# Reading a nanobody interface on a helix-turn-helix domain

The surface this nanobody covers takes in the target's N-terminal tail, one face of the first helix, and the end of the next helix with the loop that follows. It mixes hydrophobic side chains with lysines and glutamates. The target is a helix-turn-helix type 11 domain-containing protein from Thermoprotei, possibly just one domain of it.

Target sequence: MSERKTAKEIILEVLKKEKRPLSPKEIQKITGLNYNTIRGRLQDLKKAGLVVRTEKGWLYKEYAK

Starting nanobody (VHH): EVQLQASGGGFVQPGGSLRLSCAASGYTEGYHFMGWFRQAPGKEREFVSAIFKRGPDLTYYADSVKGRFTISRDNSKNTVYLQMNSLRAEDTATYYCAPLPVDYLLDGDVEIKYWGQGTQVTVSS

Predicted structure:
Amino acid sequence: MSERKTAKEIILEVLKKEKRPLSPKEIQKITGLNYNTIRGRLQDLKKAGLVVRTEKGWLYKEYAK
Amino acid sequence: EVQLQASGGGFVQPGGSLRLSCAASGYTEGYHFMGWFRQAPGKEREFVSAIFKRGPDLTYYADSVKGRFTISRDNSKNTVYLQMNSLRAEDTATYYCAPLPVDYLLDGDVEIKYWGQGTQVTVSS
């Protein structure tokens, strides 16, 4: 029953749990994911409407209001 | 180098509970998770649960233990715990903790390099 995760899924879950904007470097420090991978996946998540870019970093869309 | 001490095992009746502890020491750059694994006689080690070492309390569980086991951490003690409830005979195994790189979650084929000594959990009717 092992379940593989994508980098995109891990990043989204981190943003959901932290409930505050995070920079790509902060996400890297938390997860150990490759920095360029993080930046690419954040753009994918933005295009999917799940995260927004703010002055303070990236934020899960449900907390951006 | 990394040293890992799993403890808290014992004998328990079905339906009972145990709490395992894993104290880690040493340097583990690049290992952002701690995981619990178990190995029953004649079987391969299998994943049980994992938790981020820092940041959010993100947790992962094998389907066989979801709802019964809870992983947690106390970063002030550099310790991870596994609360095991509603234990069954099939939970009998040696339990190990190990530091995990994120690649383990991405691929599942990543070899785990650092293992501590395990702690025996025996669930006997």
């Amino acid at each position: 029953m092992s379940e593989r995760k994508t980098a995109k899924e891990i990043i989204l879950e981190v943003l959901k749990k932290e409930k505050r904007p995070l920079s790509p470097k902060e996400i890297q420090k938390i997860t150990g994911l490759n920095y360029n991978t993080i930046r690419g996946r954040l753009q994918d998540l933005k295009k999917a409407g799940l995260v927004v870019r703010t002055e303070k970093g990236w934020l899960y869309k449900e907390y951006a209001k | 180098e990394v040293q890992l001490q799993a403890s808290g095992g014992g004998f328990v009746q079905p339906g009972g509970s145990l709490r395992l502890s894993c104290a880690a020491s040493g340097y583990t750059e690049g290992y952002h998770f701690m995981g619990w694994f178990r190995q029953a006689p004649g079987k391969e080690r299998e994943f049980v649960s994992a938790i981020f070492k820092r940041g959010p309390d993100l947790t992962y569980y094998a389907d066989s233990v979801k709802g019964r086991f809870t992983i947690s951490r106390d970063n002030s003690k550099n310790t991870v715990y596994l609360q095991m409830n509603s234990l069954r005979a099939e939970d009998t195994a040696t339990y190990y903790c190990a530091p995990l790189p994120v690649d383990y979650l991405l691929d599942g084929d990543v070899e785990i390099k650092y293992w501590g000594q395990g702690t025996q959990v025996t669930v006997s009717s």

Numbering runs sequentially along each chain and follows no antibody scheme. Every structure and verdict here comes from a computer prediction, with nothing measured at the bench.

At the start, the binder's CDR1 meets target residues K29 to G32. CDR2 lies across target E13, V14, K17, E18 and I30, while CDR3 reaches target R4 to T6, I10 and L33. Substitutions are always in the binder, and each candidate is built from and compared with the reference, the best design so far.

## CDR3 beside the target's first helix

Is the L106P version a better binder than the reference?

Prediction: No, it is a far poorer binder. L106 in CDR3 rests against target T6, and with proline the model cannot place the binder reliably. Proline removes the leucine side chain and restricts the backbone, which may disturb the neighbouring main-chain hydrogen bond between binder L105 and target K5.

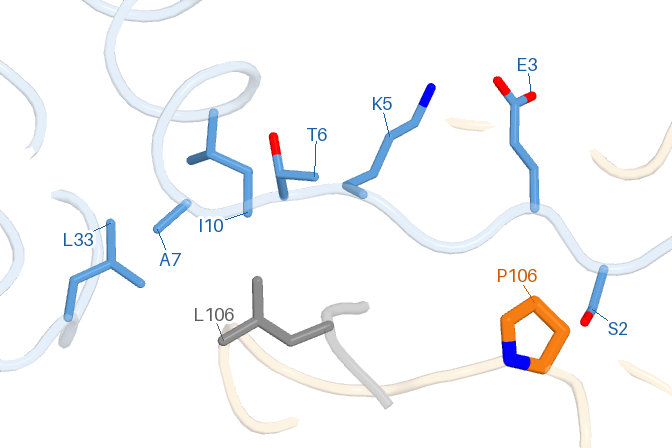
L106P overlaid on the reference pose near target K5, T6 and A7, with the old side chain gray, the new one orange and target residues blue. The close-ups each come from a single predicted structure, whose polar contacts are dashed; the description keeps to bonds found in a majority of the models.

## The loops around target I30 and R4

What does H32N/F52L/K113P do to the interaction with the target?

Prediction: It tightens the interaction, and this becomes the reference. H32 in CDR1 hydrogen-bonds to the backbone of target K29. Asparagine keeps that bond and adds one to the I30 backbone, though its packing narrows to T31. In CDR2, F52 lies against target V14, I30 and T31, whereas leucine keeps only I30. Binder P56 also loses touch with I30, and CDR3 position 113 has no lasting contact either way.

A small amide plausibly suits the exposed backbone at a helix end, but the credit belongs to the set.

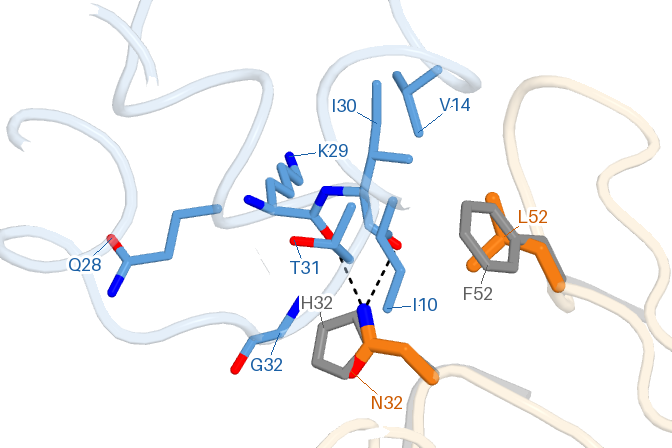
H32N and F52L beside target V14, K29, I30, T31 and G32.

Does the L52N/R54D/G55R variant outperform the reference at binding?

Prediction: No, it underperforms badly. In CDR2, L52 sits against target I30, R54 grazes that residue, and G55 grazes target E18. The variant finds no dependable binding position. Making the neighbour of I30 polar may be costly, as may giving up glycine's flexibility.

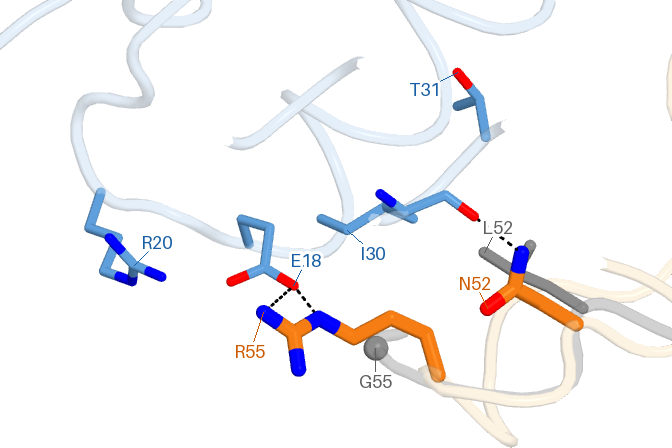
L52N and G55R with target E18, R20, I30 and T31.

Is the L52V/Y104N version a better binder than the reference?

Prediction: No, it is much poorer, and its placement is uncertain. Valine is still hydrophobic but may be too short to reach target I30 as leucine does. Y104 has no persistent target contact, though it could support the shape of CDR3, so either substitution may be responsible.

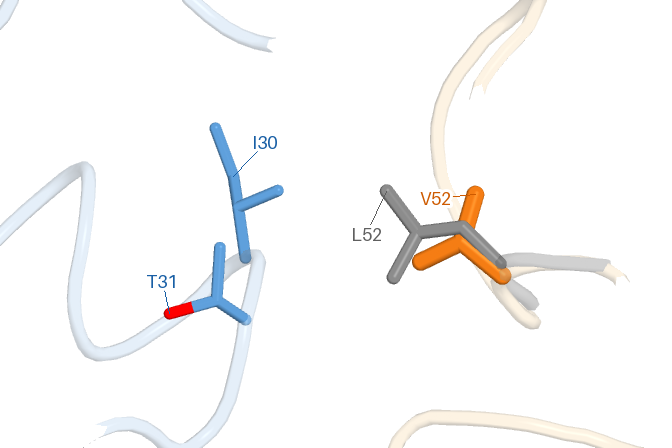
L52V overlaid on the reference pose beside target I30 and T31.

What does T28P/D107R do to the interaction?

Prediction: It tightens it, and both substitutions are carried forward. Position 28 in CDR1 stays clear of the target, and position 107 in CDR3 only brushes target R4 before and after. The contacts do not explain the gain, especially with arginine now near arginine. Proline might stiffen CDR1, but that is a guess.

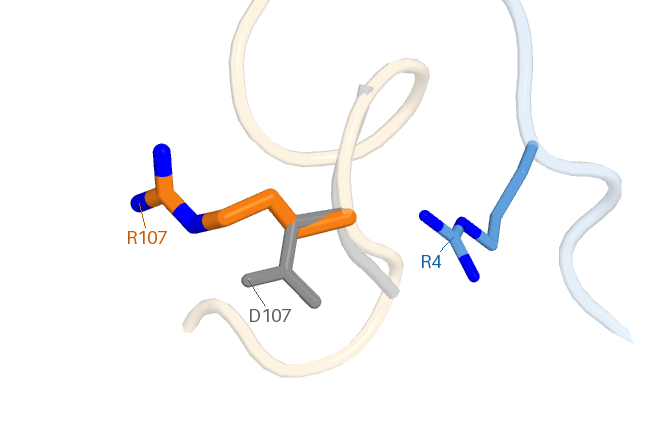
D107R next to target R4.

Does the N32Y/P56L variant outperform the reference?

Prediction: No, it falls far short. Tyrosine lies against target I30, T31 and G32 but gives up asparagine's hydrogen bonds to the K29 and I30 backbone. Leucine at CDR2 position 56 meets the same target residues as proline: V14, K17 and E18. The lost bonds are the visible suspect, although proline may also help shape its loop.

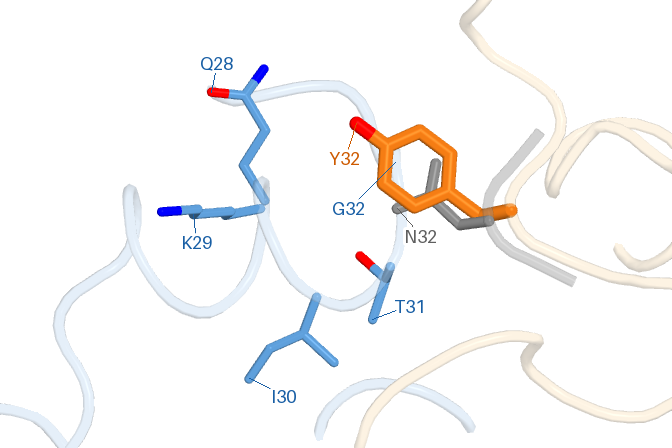
N32Y beside target K29, I30, T31 and G32.

Is the L52I/L106P/R107H version a better binder than the reference?

Prediction: No, it is far poorer. The reference has L52 on target I30, L106 on T6 and R107 at the edge of R4, while the variant has no trustworthy pose. L106P is already very damaging alone in an earlier design, so this says little about the isoleucine or histidine.

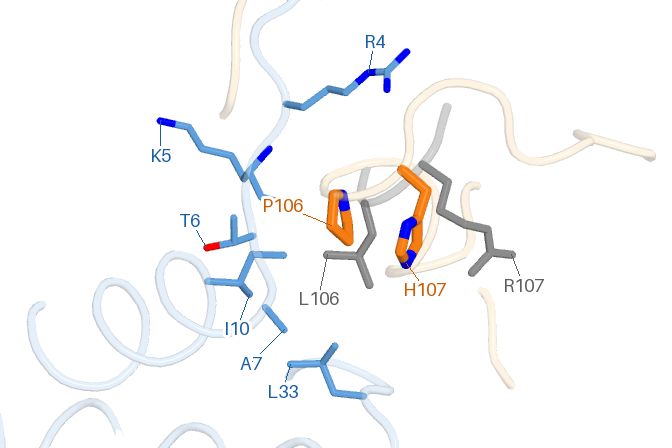
L106P and R107H near target R4, K5, T6 and A7.

What does L52D/R54N/P56E do to the interaction?

Prediction: It loosens it greatly. Aspartate at 52 only skims target I30, where leucine packs. Asparagine at 54 removes a positive charge near target K29, but glutamate at 56 brings a negative one close to target E18 and loses proline's contact with V14.

There are gains: a backbone hydrogen bond between binder E56 and target E18, binder F33 against target T31, and binder L58 against target V14. These seem insufficient to offset acids placed beside a hydrophobic residue and another acid.

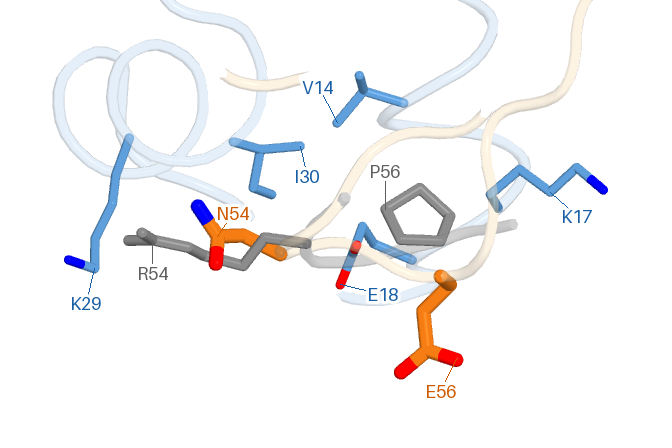
R54N and P56E with target V14, K17, E18, K29 and I30.

## CDR3 along the target's N-terminal tail

Does the L106E variant outperform the reference?

Prediction: No, it underperforms. Glutamate trades leucine's packing on target T6 for a hydrogen bond to the A7 backbone, and binder Y104 picks up target M1. An acid often suits the start of a helix, but here nonpolar packing appears to be worth more, which also fits the proline result.

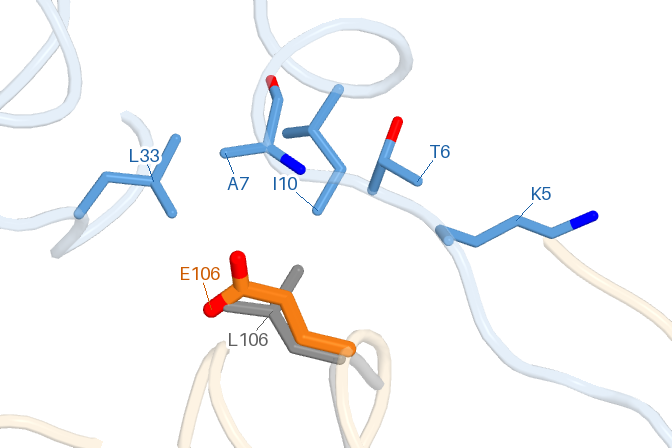
L106E beside target K5, T6, A7 and I10.

Is the L105F version a better binder than the reference?

Prediction: Yes, it is the better binder and becomes the reference. L105 holds target K5 through a backbone-to-backbone hydrogen bond. Phenylalanine preserves this and adds packing against target E3 and K5, while binder F47 in the framework also comes to rest on E3. The ring probably offers a broad surface for the carbon stretches of those charged side chains. With only one substitution, the gain can be assigned to it.

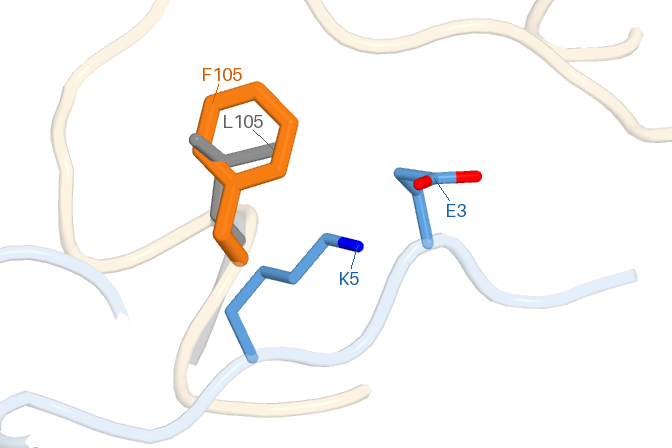
L105F against target E3 and K5.

What does F33N/F105R do to the interaction?

Prediction: It loosens it severely, leaving no convincing pose. Arginine at 105 could in principle pair with target E3, but it removes the ring and brings positive charge toward target K5. F33 in CDR1 has only a glancing contact with target T31, yet may support the binder's own fold. The effects cannot be separated.

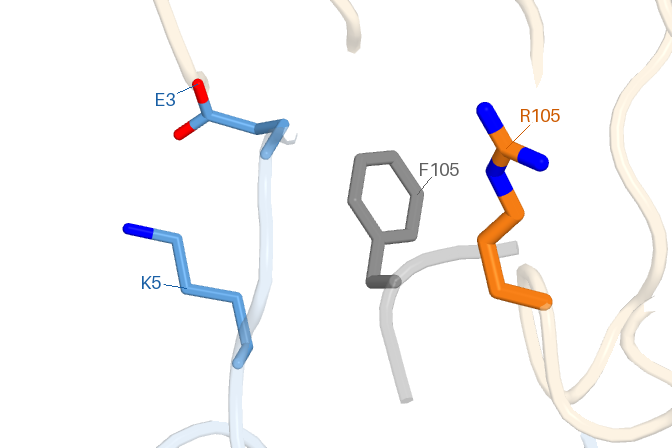
F105R overlaid on the reference pose beside target E3 and K5.

Does the G55E/F105N variant outperform the reference?

Prediction: No, it does far worse, and the model cannot settle on a placement. Asparagine is probably too small and polar to replace the ring against target E3 and K5. G55 lies at the fringe of target E18 and I30, where glutamate may add repulsion from E18 or strain CDR2.

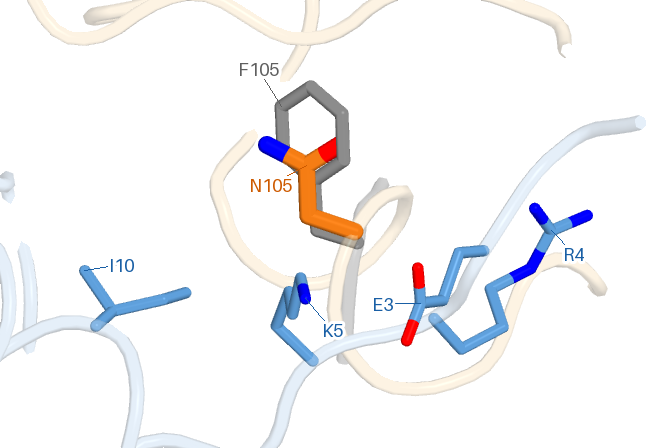
F105N near target E3, R4, K5 and I10.

## The target's helical face and its edges

Is the R54F version a better binder than the reference?

Prediction: No, they are on par, and R54 stays. Both arginine and phenylalanine make only slight contact with target I30. Such different side chains faring alike suggests that this CDR2 position contributes little.

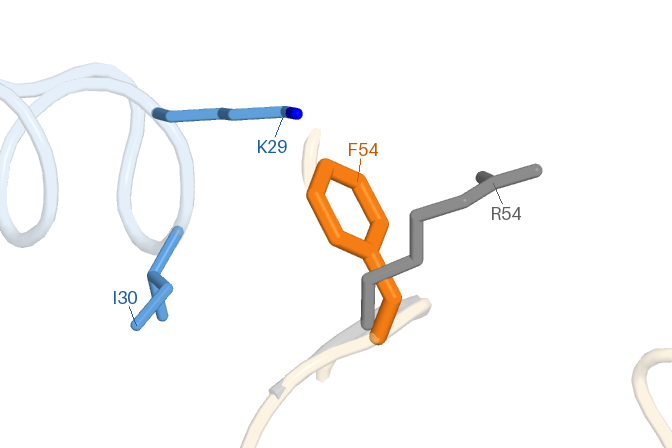
R54F near target K29 and I30.

What does N32D/R107G do to the interaction?

Prediction: It loosens it a great deal. Aspartate still touches target T31 but loses the hydrogen bonds to the K29 and I30 backbone. It matches asparagine in size, yet lacks the amide group that can donate to backbone carbonyls.

Glycine at 107 brushes target R4 as arginine does, but may make CDR3 floppier. Binder D63 in the framework also ends up near the like-charged target E3, so several causes are possible.

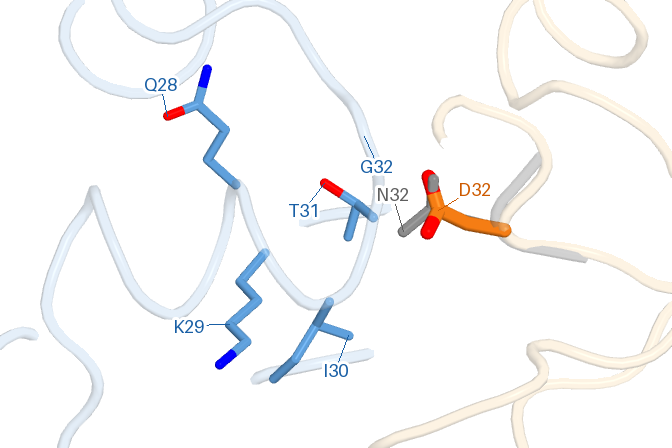
N32D beside target K29, I30, T31 and G32.

Does the L58D/F105W variant outperform the reference?

Prediction: No, it underperforms by a wide margin, with no reliable complex. L58 in CDR2 leans on target E13 and K17, and aspartate may lose that packing while repelling E13. Tryptophan could be too bulky for phenylalanine's place against target E3 and K5, but it is never tested alone.

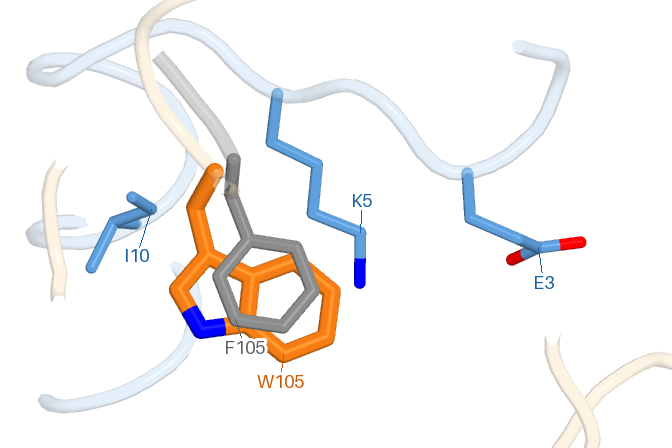
F105W with target E3, K5 and I10.

Is the N32Q/V102H version a better binder than the reference?

Prediction: No, it is much poorer, and its binding position is unresolved. Glutamine keeps the amide, but the extra carbon may misalign it with the backbone of target K29 and I30. In CDR3, V102 nestles against target G32 and L33, where the larger, more polar histidine may not fit.

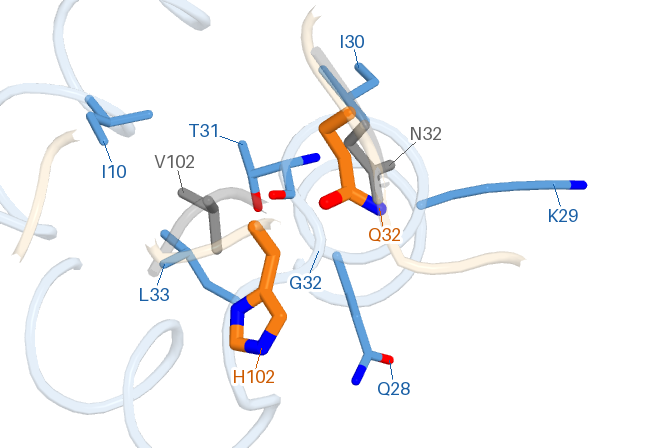
N32Q and V102H near target K29, I30, T31, G32 and L33.

## The whole interface

The best design overall carries T28P/H32N/F52L/L105F/D107R/K113P. It is predicted to bind far better than the starting nanobody, and its interface is modelled with confidence.

Final sequence: EVQLQASGGGFVQPGGSLRLSCAASGYPEGYNFMGWFRQAPGKEREFVSAILKRGPDLTYYADSVKGRFTISRDNSKNTVYLQMNSLRAEDTATYYCAPLPVDYFLRGDVEIPYWGQGTQVTVSS

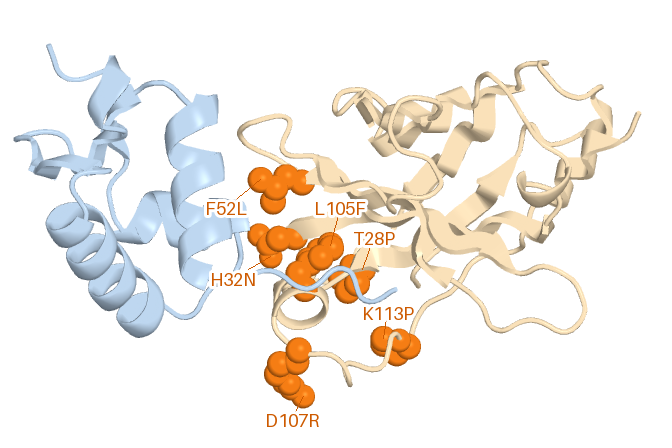
The final complex, with the target pale blue, the binder pale orange and side chains that differ from the start as orange spheres.

What does this target want from a binder? The clearest evidence concerns CDR3. The predictions favor phenylalanine at 105, packed against target E3 and K5 with its backbone bonded to K5. They favor leucine at 106, against target T6 and A7, over proline or glutamate. Framework residues F47 and Y60 add contacts with target E3 and K5, respectively.

Elsewhere, the evidence comes from combined substitutions and is less certain. The predictions favor a short hydrogen-bond donor, asparagine, at 32 for the backbone of target K29 and I30. They also favor nonpolar side chains of modest size: L52 on target I30, P56 on V14, K17 and E18, L58 on E13 and K17, and V102 on G32 and L33. Position 54 accepts arginine or phenylalanine, while P28, R107 and P113 are carried along without individual proof of benefit.

The modelled results argue against acids near target E13 and E18, against replacing G55 with a charged residue, and against giving up the backbone hydrogen bonds at 32. Above all, they discourage swapping nonpolar packing for polar groups, even where the target's own side chains are charged.